Side-chain changes in a nanobody modelled against a Terriglobus roseus plasmid stabilization system protein

Target sequence: MAFPIELTRRAERDLAHIAKFVEVQLHQAASDWFVGLTDTILSLRHLPKRGSLVAGKSGRRQLFYGSKPHVYKVIYVVNDTAGKVTILQVRHGARRPIR

Starting nanobody (VHH, 126 residues): QVQLQESGGGLVQAGGSLRLSCAASGGTALLYRMAWFRQAPGKAREFAAGIEVNHGNTDYEDSVKGRFTISRDNAKNTMYLQMNSLKPEDTAVYYCAAETLYVTDRPRSPSSYRYWGKGTQVTVSS

Structure prediction before any mutation:
């Protein structure tokens, strides 16, 4: 069963900033890359718990998208009772773990 | 915020054609779904055609299928509705609607769209 997906205002702003930063309006390759990011987010409608749990943040999950130097984390929660996925933020991923 | 502006409406005889345009501006990077709704005098606003922005999947209300074609130019952020074989029953105000990334199982409902144009009148005479 597919889960509805919603974005917080923070997540929408994050995505808008990423789209502007990578210049989707100027380059087909940037546009295609950004479509891949949004497809990754929308894929969470199926098997939404496949993203790894975020350490120290009960219930929050993450998925990664992209390749260096443009790797991004999609931070989200799955509400089993409401049967929906909420995208909380999308942020630039570190190249290696942060202490 | 996303702003939508329709154009291309007018008066046309039955059997004729019109092409509607909807230019999107503002925060358009997240647009996911766009649609045309229409409202005849004294009736509820009804879905006519929809398009998924990224992959181009289309959806048509039965009464327009085969006569109307929805399309989008992603570079220009402009959606089009080519209306052929127009009938007097197609007379209505046509509204452009858009939504960002939000997965719904009711893509034909007006409540699934946050952003709306002001509408353009299409009048089909006998």
């Amino acid at each position: 069963m597919a889960f509805p997906i919603e974005l917080t205002r923070r997540a929408e702003r994050d995505l808008a900033h990423i789209a502007k930063f990578v210049e989707v309006q100027l380059h087909q390759a940037a546009s295609d890359w950004f479509v891949g990011l949004t497809d990754t987010i929308l894929s969470l409608r199926h098997l939404p718990k496949r993203g790894s749990l975020v350490a120290g943040k009960s219930g929050r999950r993450q998925l990664f998208y992209g390749s260096k130097p443009h790797v991004y984390k999609v931070i989200y929660v799955v509400n089993d009772t409401a049967g929906k996925v909420t995208i909380l933020q999308v942020r630039h991923g570190a190249r290696r773990p942060i202490r | 915020q996303v702003q939508l502006q329709e154009s291309g409406g007018g008066l046309v005889q039955a059997g004729g054609s019109l092409r509607l345009s909807c230019a999107a501006s503002g925060g358009t990077a997240l647009l996911y779904r766009m649609a045309w709704f229409r409202q005849a005098p004294g009736k509820a606003r009804e879905f006519a055609a929809g398009i998924e922005v990224n992959h181009g999947n289309t959806d048509y209300e039965d009464s327009v299928k085969g006569r109307f074609t929805i399309s989008r130019d992603n570079a220009k952020n402009t959606m089009y509705l080519q209306m052929n074989s127009l009938k007097p029953e197609d007379t209505a105000v046509y509204y452009c609607a858009a939504e960002t990334l939000y997965v719904t199982d009711r893509p034909r409902s007006p409540s699934s769209y946050r952003y709306w144009g002001k509408g353009t009148q299409v009048t089909v005479s006998s």

The target was a plasmid stabilization system protein from Terriglobus roseus, possibly a single domain of it. The site considered here included a strand carrying Ile5, Glu6 and Leu7, a helical stretch with Arg9, Glu12, Leu15 and Ala16, and another running from Phe34 to Arg45. It mixed hydrophobic side chains with charges of both signs.

Every structure and outcome below came from a structure prediction model, and binding was never measured. Residues are numbered sequentially along each chain, without an antibody numbering scheme. All changes were in the nanobody, and each variant was built on, and compared with, the best design so far. At the outset that was the starting design, which the model could not place reliably on the target.

Variant 1. Y32L in CDR1 was combined with R114N in CDR3, trading an aromatic ring for a branched chain and removing a positive charge. Neither original residue had a dependable target partner. The variant came out behind in the prediction, and its position on the target remained uncertain.

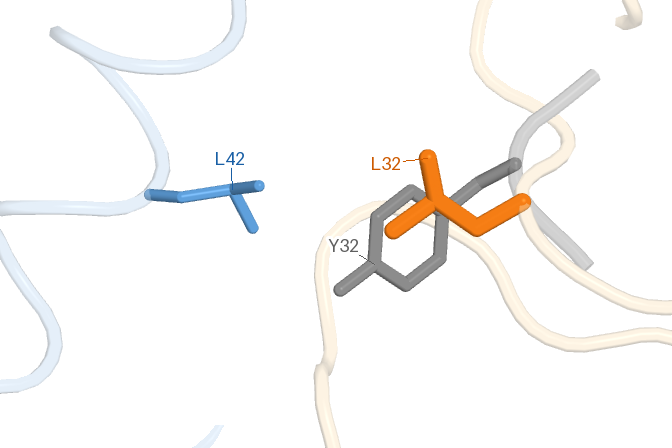
Y32L is shown near target Leu42, with the old side chain gray, the new one orange and target residues blue, as in all the close-ups. Each close-up shows one of several predicted models, with close polar atoms joined by dashes; the text follows the consensus of the predictions, so the two can differ.

Variant 2. T28D put an acid in CDR1 and H55R put a long basic side chain in CDR2, both at positions with no established contacts. The pair was predicted to be deleterious. The complex was still too uncertain to show whether either charge met a partner.

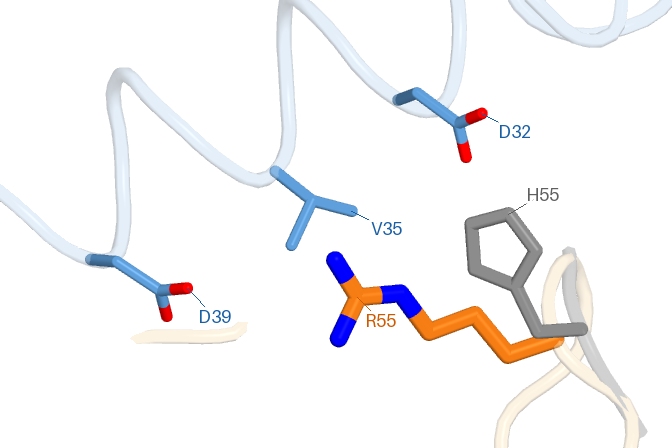
H55R is shown with target Asp32, Val35 and Asp39, the old binder overlaid on the new pose.

Variant 3. T28V and L30T removed a hydroxyl from one CDR1 position and introduced one at another, shortening the leucine. Contacts for Thr28 and Leu30 were unknown. This variant underperformed in silico and did not settle on a binding site.

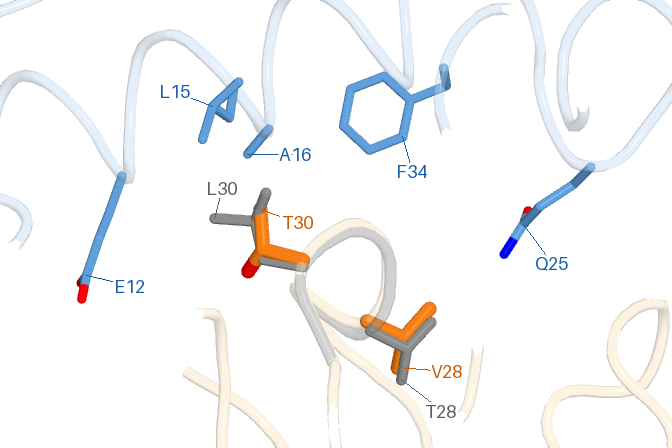
L30T and T28V are shown with target Glu12, Leu15, Ala16, Gln25 and Phe34.

Variant 4. A29F, N54L and L101I touched all three loops, adding hydrophobic surface in CDR1 and CDR2 and moving a side-chain branch in CDR3. None of the replaced residues had a known partner. Together the changes were predicted to be neutral. The added hydrophobicity did not yield a defined complex, and the starting design was retained.

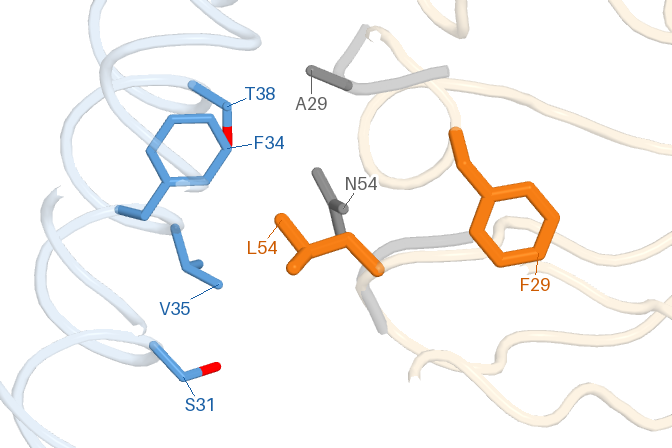
N54L and A29F are shown with target Ser31, Phe34, Val35 and Thr38, the old binder overlaid on the new pose.

Variant 5. L30M, N54T and L101V placed a flexible methionine in CDR1 and small beta-branched residues in CDR2 and CDR3, again where no contacts could be assigned. The prediction put this variant behind. Its placement was unreliable, leaving no structural explanation.

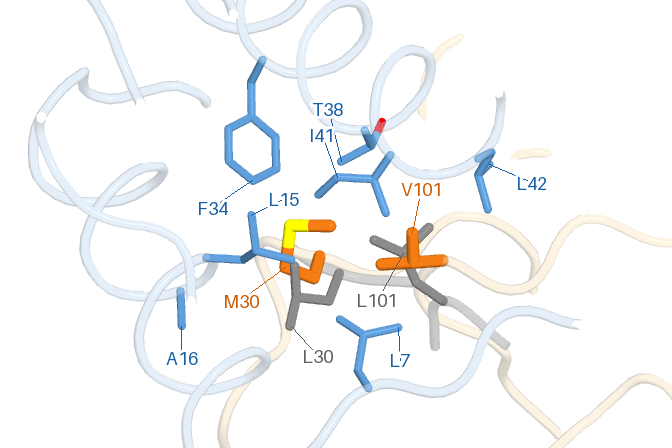
L30M and L101V are shown with target Leu7, Leu15, Ala16, Phe34, Thr38, Ile41 and Leu42.

Variant 6. N54L was paired with V103I, which lengthened an aliphatic CDR3 side chain by one carbon. Asn54 and Val103 had no defined partners. The combination underperformed in silico, and the model again could not locate the nanobody with confidence.

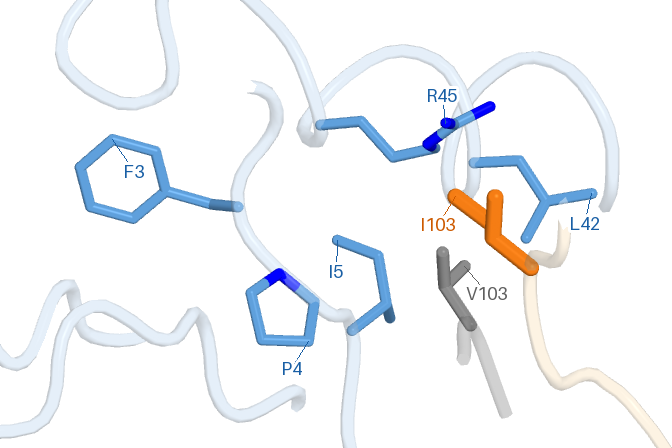
V103I is shown with target Phe3, Pro4, Ile5, Leu42 and Arg45.

Variant 7. N54S alone replaced the CDR2 amide, whose contacts were undetermined, with a smaller hydroxyl side chain. In this background it was predicted to be deleterious. No trustworthy interface emerged to explain why.

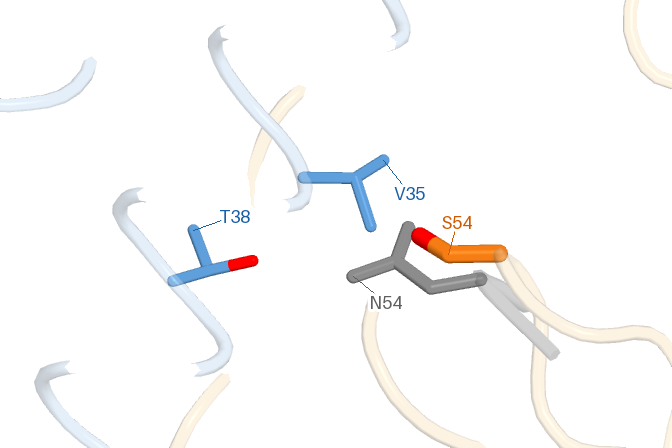
N54S is shown with target Val35 and Thr38.

Variant 8. E99Q, R106Y and P107Y removed two charges and a proline from CDR3 and added two aromatic rings. The original residues had no reliable contacts. The variant came out behind in the prediction, with its orientation still unresolved.

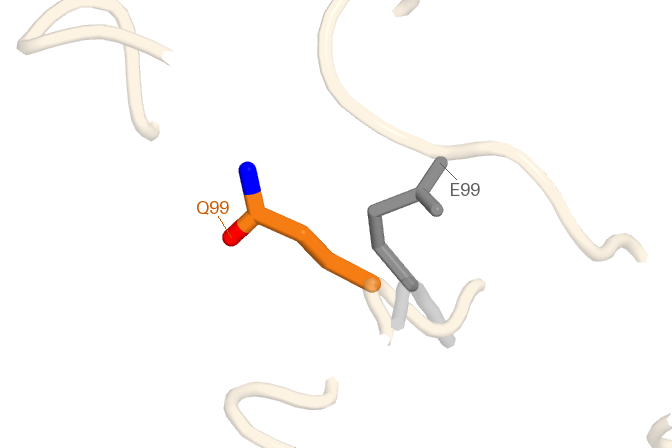
E99Q is shown with no target residue close enough to draw.

Variant 9. L30H made a CDR1 position more polar, while N54G and H55W set a flexible glycine beside a bulky tryptophan in CDR2. What the old residues touched was unknown. The set was predicted to be deleterious, and no dependable complex formed in the model.

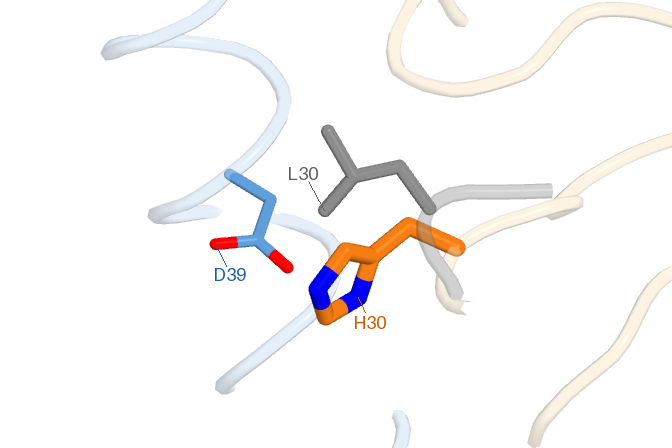
L30H is shown with target Asp39, the old binder overlaid on the new pose.

Variant 10. R114K kept the positive charge at a CDR3 position that had no assigned partner. The prediction was essentially unchanged, as might be expected of a conservative swap. Placement stayed uncertain, and the starting design remained the best design so far.

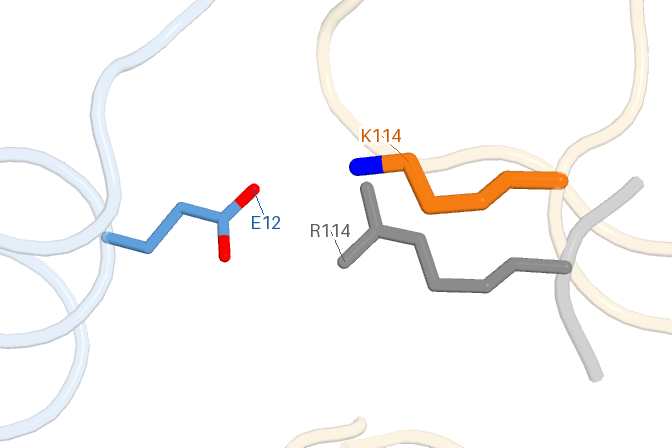
R114K is shown with target Glu12.

Variant 11. V103Y replaced a small CDR3 side chain, with no established contacts, by a large aromatic one. The modelled interface improved greatly, and the nanobody now had a well-defined position. Tyr103 lay against target Ala2, Phe3, Ile5 and Arg45, and its backbone formed a hydrogen bond with the backbone of Ile5. Valine could in principle make the same backbone bond, so the gain probably came from the ring covering enough surface to hold CDR3 against the target strand. The isoleucine of variant 6, tried alongside another change, had not achieved this. V103Y was carried forward.

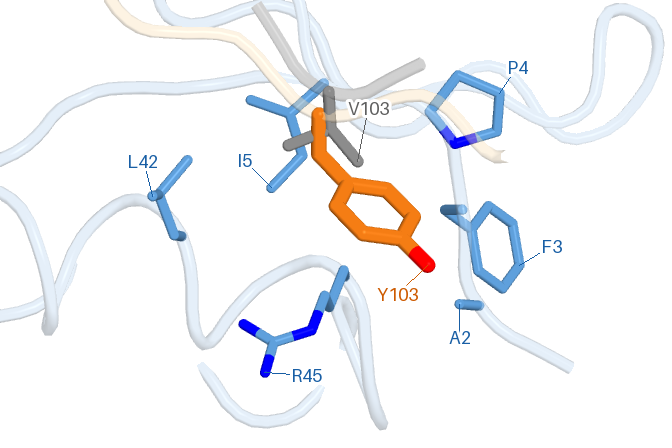
V103Y is shown with target Ala2, Phe3, Pro4, Ile5, Leu42 and Arg45.

Variant 12. L30T altered a CDR1 leucine that now rested against target Glu12, Leu15 and Phe34. The variant came out far behind in the prediction, and the defined binding mode was lost. Threonine is shorter and more polar than leucine, so it probably could not cover the hydrophobic patch at Leu15 and Phe34. As a lone change, it showed that the modelled complex depended on CDR1 as well as CDR3.

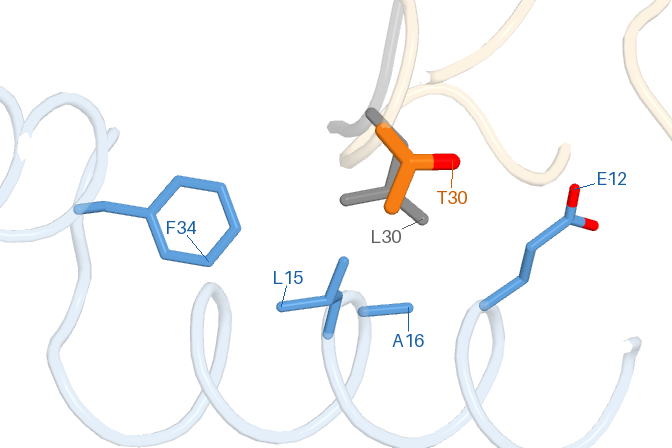
L30T is shown with target Glu12, Leu15, Ala16 and Phe34.

Variant 13. L30H, N54L and Y103F changed a contact residue in each loop. Leu30 had touched target Glu12, Leu15 and Phe34; Asn54 had lain against Val35 and hydrogen-bonded to Thr38; Tyr103 had held the strand around Ile5. The modelled interface deteriorated sharply, leaving no reliable placement. A polar residue at position 30 may have been enough, given variant 12. However, the Asn54 amide and the Tyr103 hydroxyl were removed too, so phenylalanine at 103 could not be judged separately.

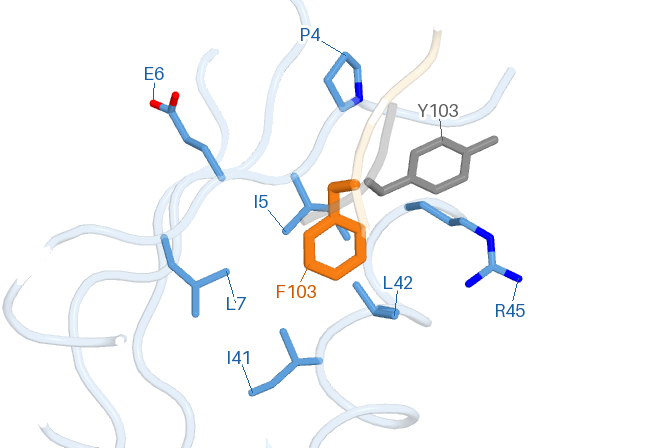
Y103F is shown with target Pro4, Ile5, Glu6, Leu7, Ile41, Leu42 and Arg45, the variant overlaid on the earlier pose.

Variant 14. N54S and Y102S put serines in CDR2 and CDR3. Asn54 had contacted target Val35 and Thr38, whereas Tyr102 had only grazed Ile5 and Leu42. The pair outperformed the best design so far by a wide margin in silico. Ser54 kept the Val35 contact without the hydrogen bond to Thr38, Ser102 made the same marginal contacts as the tyrosine, and nanobody His55 stopped resting on target Asp39. These contacts did not explain the gain. Removing a bulky, little-used ring may have let CDR3 sit more easily, but neither change was tested alone in this background. Both were kept, even though N54S had fared poorly in the starting design.

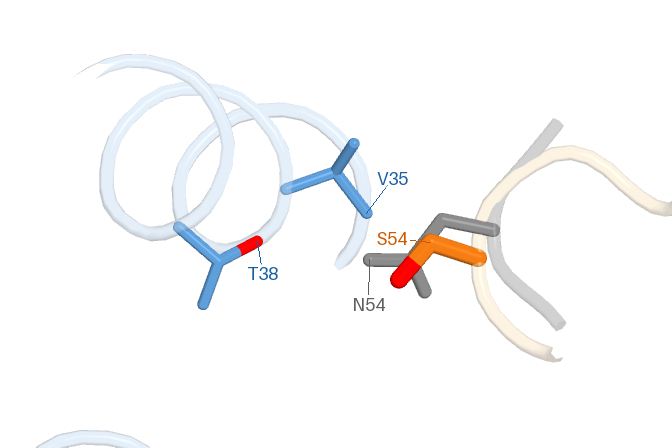
N54S is shown with target Val35 and Thr38.

Variant 15. L101Y enlarged a CDR3 leucine that nestled among target Leu7, Thr38, Ile41 and Leu42. It was predicted to be strongly deleterious, and the model could no longer place the nanobody reliably. This mostly hydrophobic space between strand and helix probably fitted leucine closely, with too little room for a rigid ring and its hydroxyl. The same residue that helped at position 103 thus appeared unsuitable two positions away.

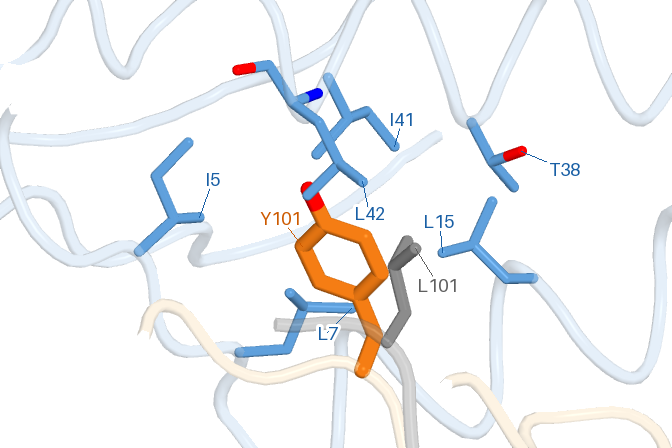
L101Y is shown with target Ile5, Leu7, Leu15, Thr38, Ile41 and Leu42, the variant overlaid on the earlier pose.

Variant 16. E99Q, T104V and R114K all fell in CDR3. Glu99 had sat close to the like-charged target Glu12, Thr104 had no consistent contact, and Arg114 had formed a salt bridge with Glu12. The combination was predicted to be neutral, although the nanobody shifted. Gln99 removed the like-charge pairing without gaining a stable contact, Val104 met target Leu42 and Arg45, and Lys114 kept the salt bridge. Ser102 gained a hydrogen bond to the target Leu7 backbone, Tyr103 moved from Ala2 and Phe3 to Pro4 and Glu6, and Leu101 lost touch with Ile41. Gains and losses may have cancelled, and the changes were not kept.

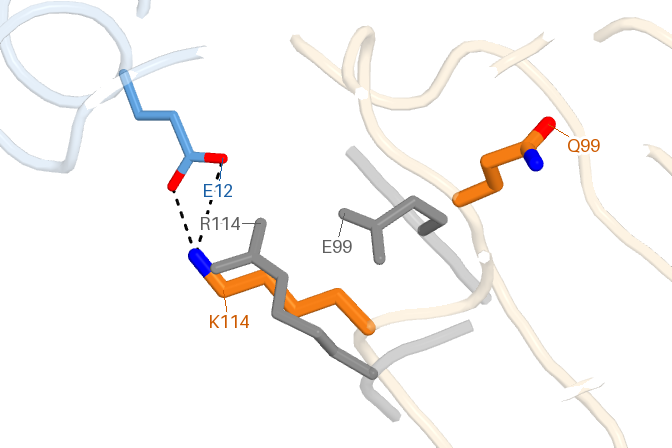
R114K and E99Q are shown with target Glu12.

Variant 17. E99Q and T104V were combined with P107Y, leaving Arg114 in place. Glu99 had been near target Glu12, while Thr104 and Pro107 had no lasting contacts. This variant came out ahead in the prediction. The nanobody shifted, with the same contact changes at Leu101, Ser102 and Tyr103 as in variant 16. Val104 rested on target Leu42, and neither Gln99 nor Tyr107 held a steady partner. Relief of charge repulsion and added hydrophobic contact plausibly helped, but variant 16 shared both. The difference therefore lay in retaining Arg114, introducing Tyr107, or both, and the contacts did not distinguish these possibilities. All three changes were carried forward.

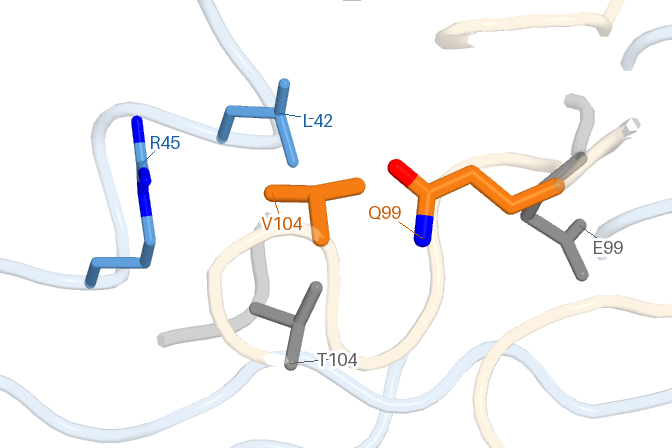
T104V and E99Q are shown with target Leu42 and Arg45, the old binder overlaid on the new pose.

Variant 18. S102Y and Y103V restored the starting residues at two adjacent CDR3 positions. Ser102 had hydrogen-bonded to the target Leu7 backbone, and Tyr103 had lain against Pro4 and Glu6 while pairing its backbone with Ile5. The modelled interface deteriorated severely, and the placement became uncertain again. The other retained changes could not compensate, probably because this pair secured the loop along the strand. That agreed with variants 11 and 14, although the two reversions were not separated.

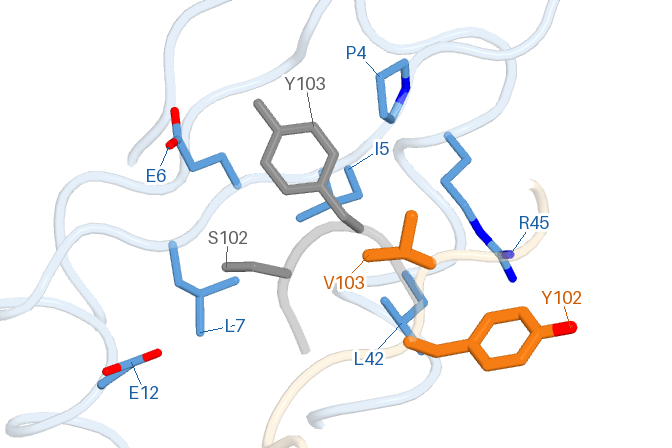
Y103V and S102Y are shown with target Pro4, Ile5, Glu6, Leu7, Glu12, Leu42 and Arg45, the variant overlaid on the earlier pose.

The best design overall was variant 17, carrying N54S, E99Q, Y102S, V103Y, T104V and P107Y. It came out far ahead of the starting design in the prediction and had a confidently modelled interface.

Final sequence: QVQLQESGGGLVQAGGSLRLSCAASGGTALLYRMAWFRQAPGKAREFAAGIEVSHGNTDYEDSVKGRFTISRDNAKNTMYLQMNSLKPEDTAVYYCAAQTLSYVDRYRSPSSYRYWGKGTQVTVSS

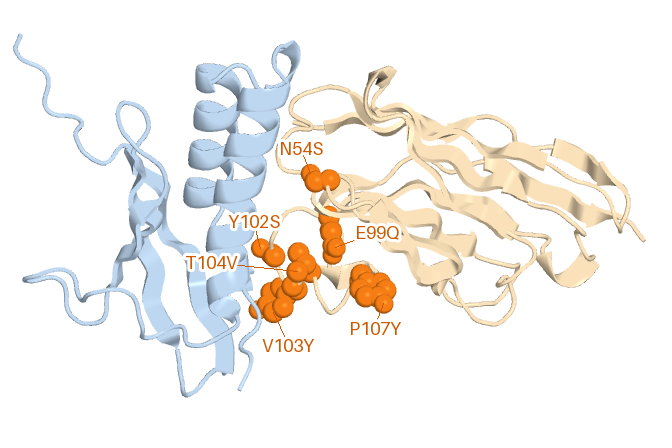
The final complex is shown with the target pale blue, the binder pale orange and the side chains that differ from the start as orange spheres.

The predictions favored a binder that laid CDR3 along the target's N-terminal strand. Tyrosine at 103 had the clearest support, covering target Pro4 and Glu6 and pairing its backbone with Ile5. Beside it, a small serine at 102 hydrogen-bonded to the Leu7 backbone. Two leucines supplied the main hydrophobic fit: nanobody Leu101 against target Leu7, Thr38 and Leu42, and nanobody Leu30 against Glu12, Leu15 and Ala16. Nanobody Tyr32 and Val104 added cover on target Leu42, and Ser54 touched Val35.

The favored polar contacts, whose individual contributions were not established, complemented the target's charges. Target Glu12 took a salt bridge from Arg114 and a hydrogen bond from Thr100, with neutral glutamine at 99, although Arg114 also sat near the like-charged target Arg9. Nanobody Asp105 paired with target Arg45, and His55 hydrogen-bonded to target Asp39. The predictions argued most strongly against a short polar residue at 30, a bulky aromatic at 101, and a return to tyrosine at 102 with valine at 103.